The target is a C-type lectin domain-containing protein from a percomorph fish, and the sequence used here may be a single domain of it. The binding site combines several strands, the edge of a helix and neighbouring loops, mixing leucines with polar and positively charged side chains.

Target sequence: MKTLTVTALLCAIMALTGAAERHLVKRSLLEMTWGKAEKNCLSLGGHLASVHSVLEYHDIQKAIISSSFHHPTTWIGGSDAQEEKQWFWSDGTRFDYTNWANGEPNSLAGHQHCIQMNFGDAKAWDDGNCLNKRPSICAQ

The binder is a nanobody, with this starting sequence: QVQLQESGGGLVQAGGSLRLSCAASGSLAGANQLGWYRQAPGKQREFVAISEFGELDYAGSVKGRFTISRDNAKNTVYLQMNSLEPEDTAVYYCNVGEGFRDYWGQGTQVTVSA

Folding the sequences together gives this model.
Amino acid sequence: MKTLTVTALLCAIMALTGAAERHLVKRSLLEMTWGKAEKNCLSLGGHLASVHSVLEYHDIQKAIISSSFHHPTTWIGGSDAQEEKQWFWSDGTRFDYTNWANGEPNSLAGHQHCIQMNFGDAKAWDDGNCLNKRPSICAQ
Amino acid sequence: QVQLQESGGGLVQAGGSLRLSCAASGSLAGANQLGWYRQAPGKQREFVAISEFGELDYAGSVKGRFTISRDNAKNTVYLQMNSLEPEDTAVYYCNVGEGFRDYWGQGTQVTVSA
């Protein structure tokens, strides 16, 4: 009785604590505006990807390379369209990591409010015109 | 769960044609992506053709020669391969995406002889 009870509790604890936290990503090859790309990700049950660490960024880049053979400029979920310089992830997670390319974000003419990845030689972030059509990365 | 089975591979002479089939064990109604990939010996799996929400795209090396299509009544995805070249020799894999879930077939060998 005691041994079975402790074993059952340990199994339950391991199930709760060992439940894999899955950060699923899905590449969309279709070029869309940022808003349409977010709606597309919503239709899949996710959002445009948020990025919270260098390791997460590299995992997203790996997903892109495995299906395209190059590093296209790609929409992710960051936007400051509601208020300039106030960046939000469309999934509502904390904006607590940045990977801006040198000199970015520059918000040229006040029209660049969406984050695109794989920009420049460093394959970092740039603020781009949200109406440009890009492939995108969804995450759940 | 969806199970995928490719068929229609084989040996063909350069300039010939093949049609690959990918039969699904269940409905494809929830599928938002359909694709064909290939892997030559010693190489990484590469993109061949994709249909994403009905929009089509192809690898540059196969554009104009290969066509992806679907038969809704048969729950089957096709790859029509025309003007085959020895460089098209590979194992071809069917892929179906349903949301964030990916299903893969076991592959069918295509060999194009000079």
């Amino acid at each position: 009785m005691k041994t079975l009870t402790v074993t059952a509790l340990l199994c339950a604890i391991m199930a709760l604590t060992g439940a894999a936290e899955r950060h699923l990503v899905k590449r969309s090859l279709l070029e869309m505006t940022w808003g349409k790309a977010e709606k597309n990700c919503l239709s899949l049950g996710g959002h445009l990807a948020s990025v919270h660490s260098v390791l997460e960024y590299h995992d997203i880049q790996k997903a892109i390379i495995s299906s395209s053979f190059h590093h296209p400029t790609t929409w992710i979920g960051g936007s400051d369209a509601q208020e300039e310089k106030q960046w939000f992830w469309s999934d509502g997670t904390r904006f607590d990591y940045t990977n801006w390319a040198n000199g970015e974000p520059n918000s040229l003419a006040g029209h660049q409010h969406c984050i695109q990845m794989n920009f420049g030689d460093a394959k970092a972030w740039d603020d781009g015109n949200c109406l440009n059509k890009r492939p995108s990365i969804c995450a759940q | 769960q969806v199970q995928l089975q490719e068929s229609g591979g084989g040996l063909v002479q350069a300039g010939g044609s093949l049609r690959l089939s990918c039969a699904a064990s269940g409905s494809l109604a929830g599928a938002n992506q359909l694709g064909w990939y290939r892997q030559a010996p010693g190489k990484q799996r590469e993109f061949v053709a994709i249909s994403e929400f009905g929009e089509l795209d192809y690898a540059g090396s196969v554009k104009g020669r290969f066509t992806i299509s679907r038969d809704n009544a048969k729950n089957t995805v096709y790859l029509q391969m025309n003007s085959l070249e020895p460089e098209d020799t590979a194992v071809y894999y069917c892929n179906v995406g349903e949301g964030f879930r990916d299903y893969w077939g076991q592959g069918t060998q295509v060999t194009v002889s000079a």

Numbering runs sequentially along each chain, without an antibody scheme. All structures and outcomes here come from computation, and none has been measured. Each variant is built on, and compared with, the best design so far, called the incumbent.

The first variant carries G99M in CDR3, the nanobody's third binding loop, where Gly99 only grazes target Lys26 and Leu44. Predicted affinity decreases, and the starting design stays. No reliable binding pose emerges, so the methionine's contacts are unknown. The loop may depend on glycine's small size or backbone freedom.

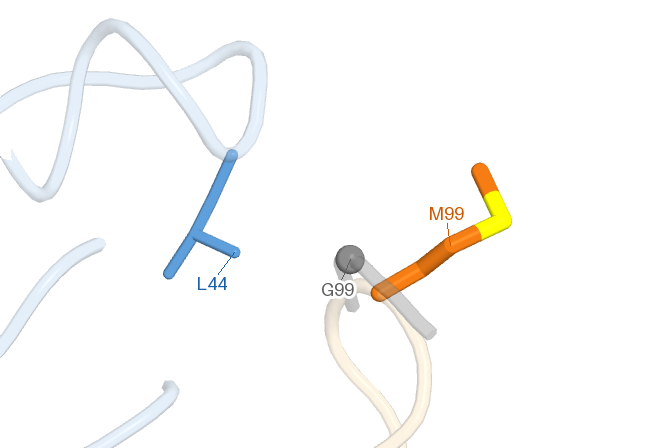
G99M beside target Leu44, with the old side chain in gray, the new one in orange and target residues in blue. Only one of the repeated predictions is pictured each time, with dashes for its possible hydrogen bonds; the description keeps to bonds found in a majority of the models.

The substitution G30N lies in CDR1, at a glycine that makes no consistent contact with the target. The modelled interaction is essentially unchanged, and Gly30 is retained. Asparagine finds no steady partner either, which probably explains the indifference. Elsewhere, binder Glu52 gains a hydrogen bond to the backbone of target Leu30, and binder Phe53 settles against target Leu44, without net benefit.

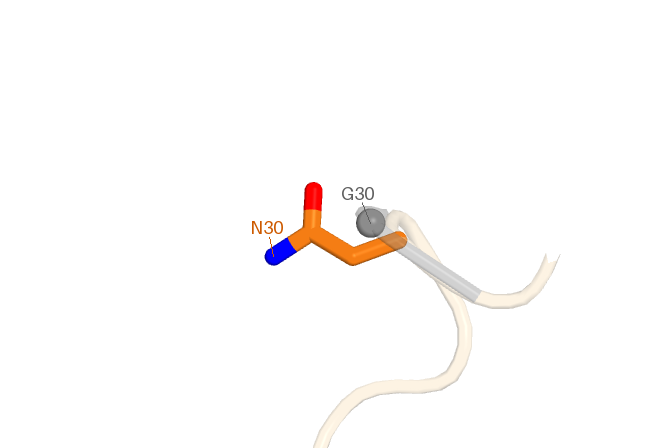
G30N, with no target residue near enough to be drawn.

In CDR2, E52L replaces a glutamate that hydrogen-bonds to target Ser28 and the backbone of Leu29 while resting against Ser28 and Leu30. The modelled interaction gets weaker, so the substitution is dropped. The variant cannot be placed on the target with confidence. A leucine side chain accepts no hydrogen bonds, and losing them is a likely cause.

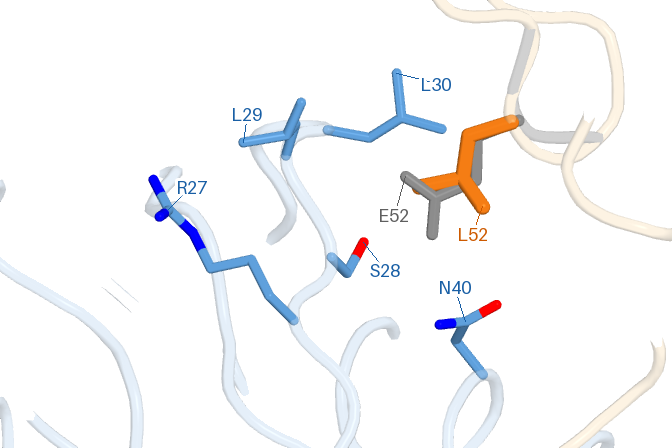
E52L laid onto the earlier design's pose, with target Arg27, Ser28, Leu29, Leu30 and Asn40.

The next variant pairs E52D with F100Y. Binder Glu52 holds the target's Ser28 to Leu30 stretch, while Phe100 in CDR3 sits among target Leu24, Val25, Lys26, Leu44, Gly46, Cys138, Ala139 and Gln140. Predicted affinity decreases, and neither change is kept. There is no dependable pose. Aspartate may be too short, or the tyrosine hydroxyl may fit poorly, but this pair cannot separate the two effects.

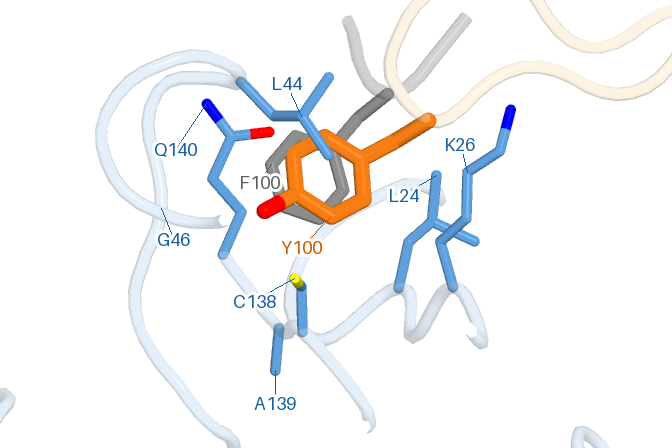
F100Y among target Leu24, Lys26, Leu44, Gly46, Cys138, Ala139 and Gln140.

F53Y adds a hydroxyl to a CDR2 phenylalanine that lightly brushes target Asn40, Ser43 and Leu44. Predicted affinity increases, and this variant becomes the incumbent. Tyr53 now lies against target Leu30. The ring seems to find a more useful nonpolar contact there, and its hydroxyl may suit a partly exposed position.

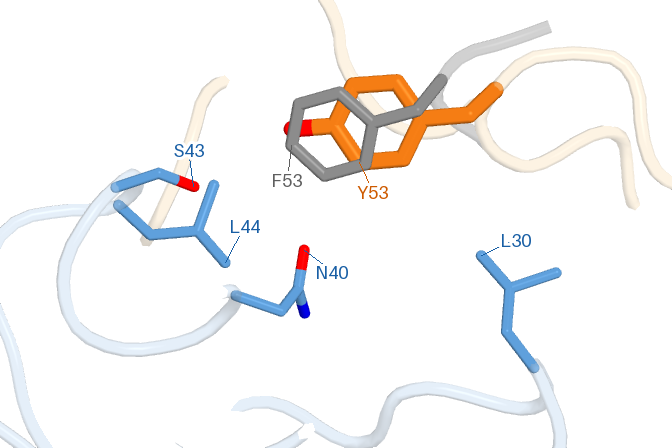
F53Y with target Leu30, Asn40, Ser43 and Leu44.

With Tyr53 in place, N32T alters a CDR1 asparagine that leans on target Leu44. Predicted affinity holds about level, so Asn32 stays. Threonine touches the same leucine, suggesting that one small, neutral polar residue can stand in for another here. A salt bridge also appears between binder Asp57 and target Arg27, with no evident advantage.

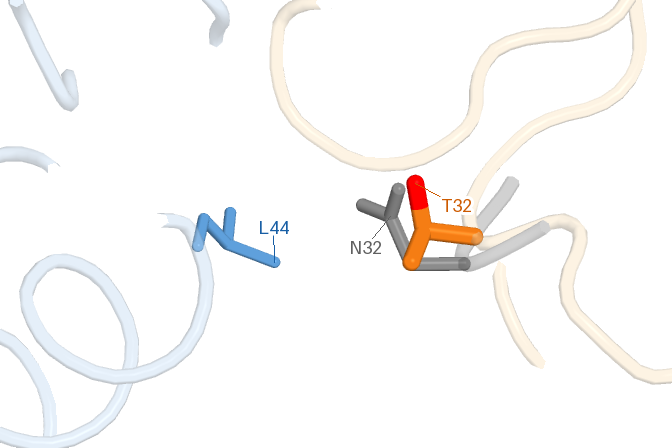
N32T next to target Leu44.

F100Y now comes alone, changing the ring that occupies the pocket lined by target Leu24 to Lys26, Leu44, Gly46 and Cys138 to Gln140. The modelled interaction gets much weaker, and Phe100 remains. No trustworthy pose is found. Since the only difference is a hydroxyl, the pocket probably lacks either room for it or a partner to repay the cost of stripping away its water.

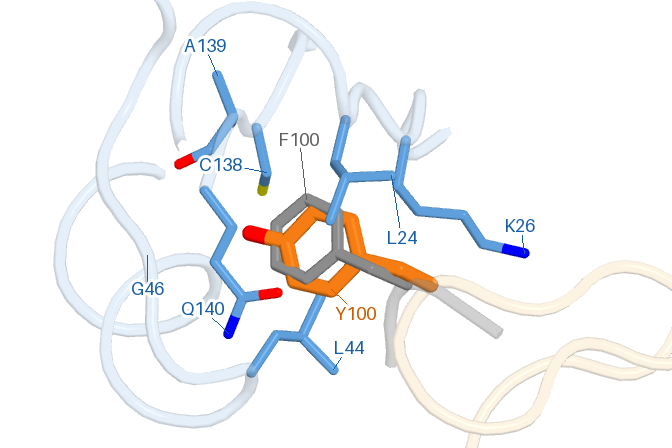
F100Y surrounded by target Leu24, Lys26, Leu44, Gly46 and Cys138 to Gln140.

E52A and G99Q arrive together, replacing the glutamate bonded to target Ser28 and the Leu29 backbone, and the glycine that skims target Lys26 and Leu44. Predicted affinity decreases sharply, and both are discarded. The complex is too uncertain to yield contacts. Alanine removes hydrogen-bond acceptors and glutamine adds bulk to CDR3, so either or both could be responsible.

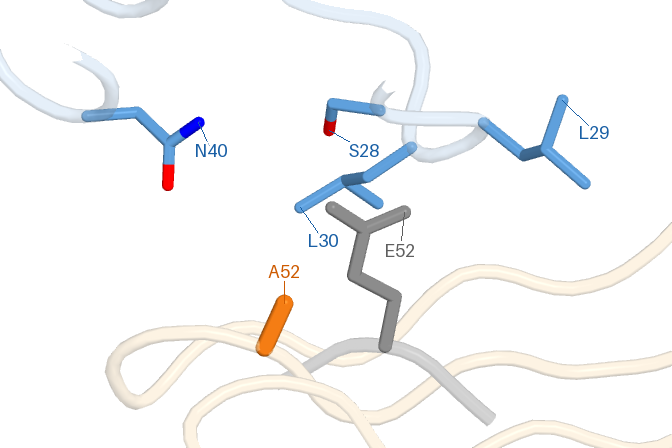
E52A with target Ser28, Leu29, Leu30 and Asn40.

G99P puts proline at that same glycine, on the fringe of target Lys26 and Leu44. The result is a far weaker modelled interaction, and the incumbent stands. No clear binding arrangement emerges. Proline restricts the backbone and removes its amide hydrogen, which could distort the loop immediately before binder Phe100.

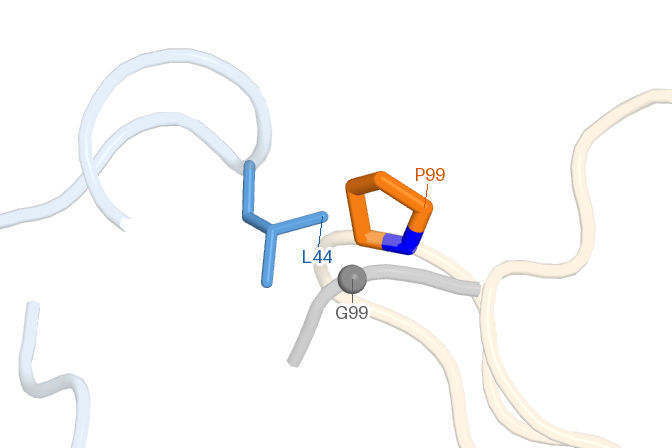
G99P overlaid on the earlier design's pose, near target Leu44.

Nearby in CDR3, G97I replaces a glycine in marginal contact with target Lys26. Predicted affinity decreases greatly, so Gly97 is kept. With no reliable pose, contacts cannot explain the loss. A bulky, branched side chain plausibly crowds the loop or changes its shape, a reminder that a residue can matter while hardly touching the target.

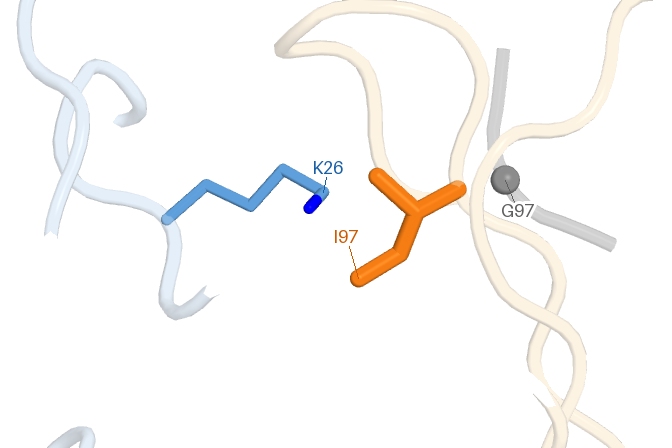
G97I beside target Lys26.

E52L returns, now alongside Tyr53, again replacing the glutamate that engages target Ser28, Leu29 and Leu30. This time the modelled interaction gets much weaker, and Glu52 stays. Once more the variant has no dependable pose. Although two target leucines lie nearby, hydrophobic contact apparently cannot replace hydrogen bonds to the serine and the backbone.

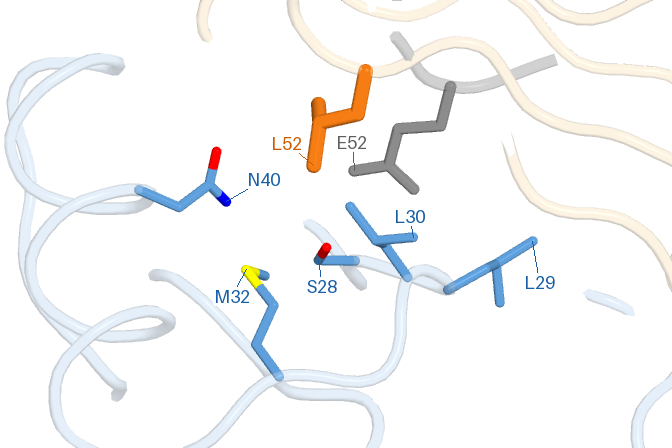
E52L with target Ser28, Leu29, Leu30, Met32 and Asn40.

Q33L changes a CDR1 glutamine that lies along target Lys26 and hydrogen-bonds to both that lysine and the backbone of Arg27. There is a large decrease in predicted affinity, and the variant is set aside. Its placement is unresolved. Leucine offers similar bulk without the amide, so the polar bonds are probably what make Gln33 valuable.

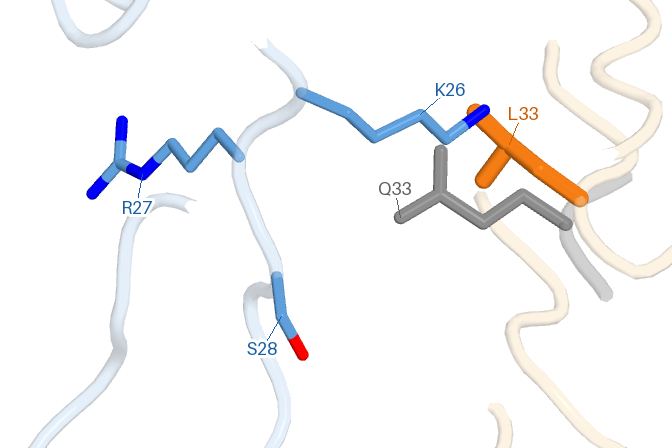
Q33L with target Lys26, Arg27 and Ser28.

N32R introduces a long, positive side chain where binder Asn32 rests on target Leu44. The modelled interaction gets weaker, leaving the incumbent in place. Arginine still touches Leu44, so the contacts do not account for the result. One possibility is that its charge is unwelcome near target Lys26.

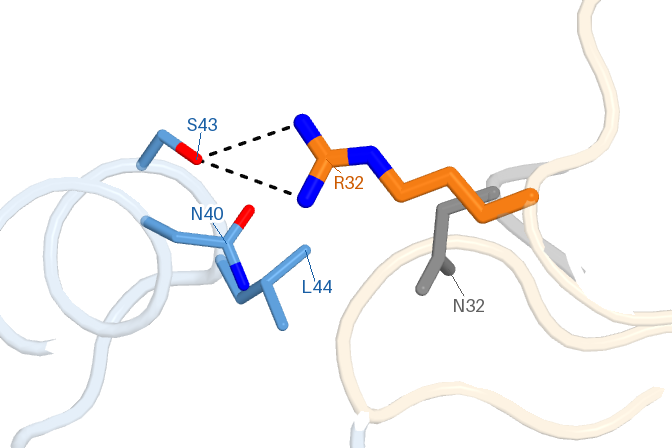
N32R near target Asn40, Ser43 and Leu44.

Back in CDR2, D57I replaces an aspartate that scarcely reaches target Leu29. The modelled interaction gets stronger, and Ile57 joins Tyr53 in the incumbent. Isoleucine nestles against target Leu29 and Leu30, a nonpolar surface that likely suits it better than a carboxylate. Other new contacts may contribute: binder Glu46 meets target Ser67, binder Glu52 hydrogen-bonds to the target's Leu30 backbone, and binder Tyr53 hydrogen-bonds to target Asn40.

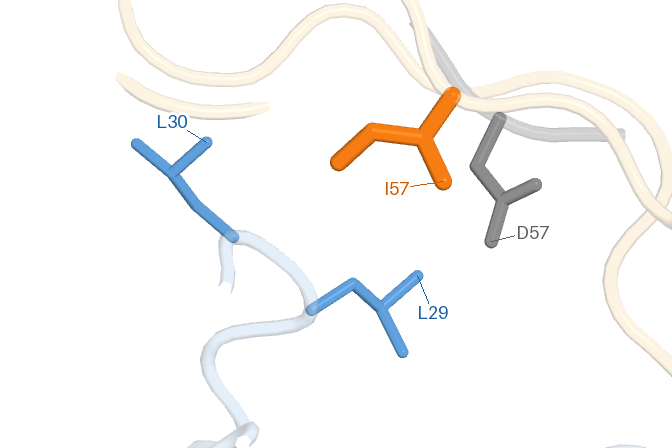
D57I with target Leu29 and Leu30.

Another variant combines N32D in CDR1 with I50M in CDR2. In the incumbent, Asn32 is now only in slight contact with target Leu44, and Ile50 sits against target Leu29. Predicted affinity increases, and both substitutions are carried forward. Asp32 forms a salt bridge with target Lys26, while Met50 keeps the Leu29 contact.

The surrounding network also shifts. Binder Asp102 moves its salt bridge from target Lys26 to Arg27, binder Asn95 hydrogen-bonds to that arginine, and the backbone of binder Gly99 bonds to the lysine. Binder Glu46 loses touch with target Ser67. Giving each positive residue its own acidic partner is an attractive explanation, but neither substitution is tested alone, so neither can take the credit.

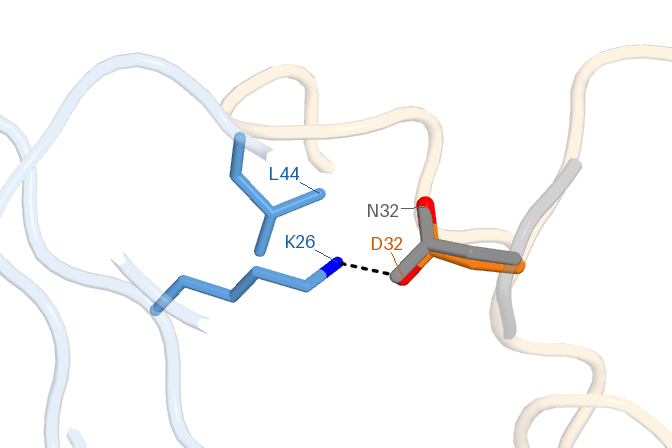
N32D with target Lys26 and Leu44.

E55F puts an aromatic ring in place of a CDR2 glutamate that lies against target Leu30. Predicted affinity is about the same, and Glu55 is retained. Phenylalanine touches the same leucine and gains no further partner, suggesting a tolerant position where extra hydrophobicity adds little.

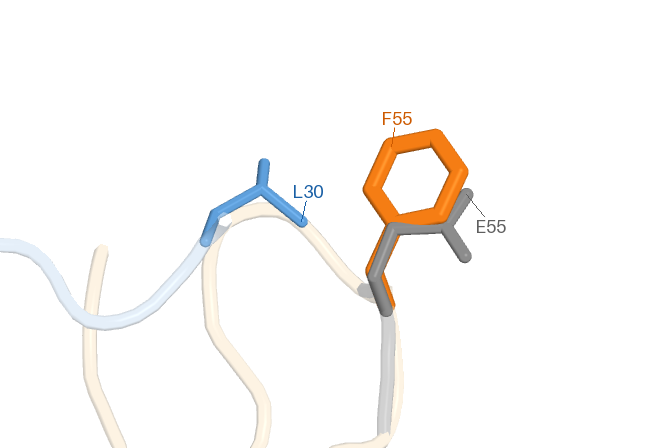
E55F beside target Leu30.

G99L adds a side chain to the glycine whose backbone now hydrogen-bonds to target Lys26. The modelled interaction gets weaker, and the glycine stays. Leu99 preserves the backbone bond and reaches target Leu44. However, binder Gln33 and Asn95 lose their hydrogen bonds to target Lys26 and Arg27, respectively, and binder Tyr53 no longer rests against target Asn40. Accommodating the bulk seems to disturb more useful contacts, consistent with the losses for every other variant at this position.

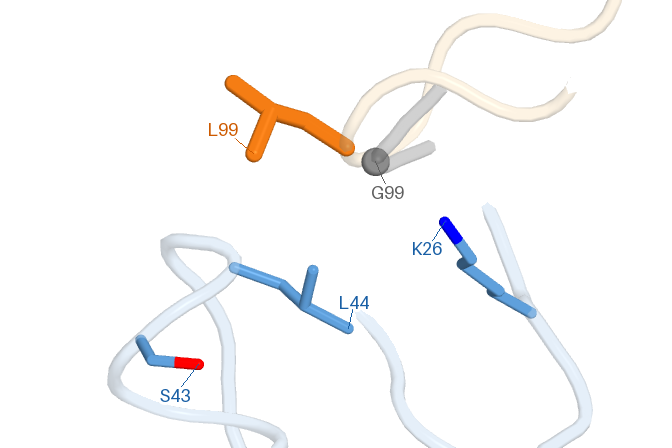
G99L with target Lys26, Ser43 and Leu44.

The best design overall carries N32D, I50M, F53Y and D57I. Its predicted affinity is far higher than that of the starting nanobody, and its interface is modelled with confidence.

Final sequence: QVQLQESGGGLVQAGGSLRLSCAASGSLAGADQLGWYRQAPGKQREFVAMSEYGELIYAGSVKGRFTISRDNAKNTVYLQMNSLEPEDTAVYYCNVGEGFRDYWGQGTQVTVSA

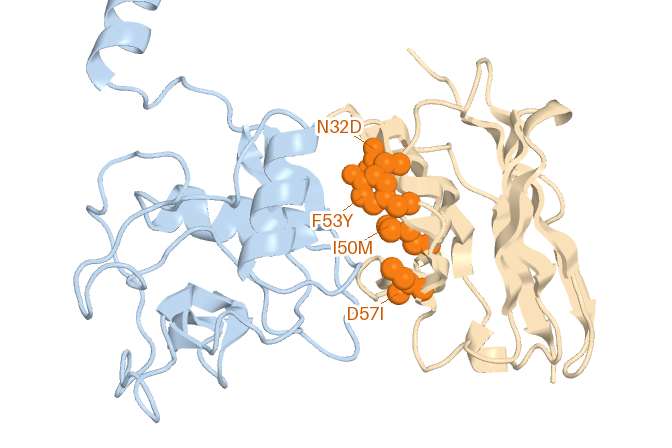
The whole final complex, with the target in pale blue, the binder in pale orange and side chains that differ from the start as orange spheres.

The predictions favor a binder built around Phe100, Gln33 and Glu52. Position 100 calls for a plain aromatic ring in the pocket between target Leu24, Leu44 and Ala139. Positions 33 and 52 call for an amide and a long carboxylate that hydrogen-bond along the target's Lys26 to Leu30 stretch. Acidic side chains at binder positions 32 and 102 complement target Lys26 and Arg27, supported by binder Asn95. Nonpolar side chains at binder positions 47, 50 and 57 cover target Leu29, with Ile57 also reaching Leu30. Binder Tyr53 supplies a hydrogen bond to target Asn40, and framework residues Tyr37 and Trp104 lie against target Ile65.

Binder positions 30 and 55 tolerate the changes tried without benefiting from them. The predictions favor keeping glycine at 97 and 99, and avoiding a ring hydroxyl at 100, arginine at 32 and nonpolar replacements at 33 or 52.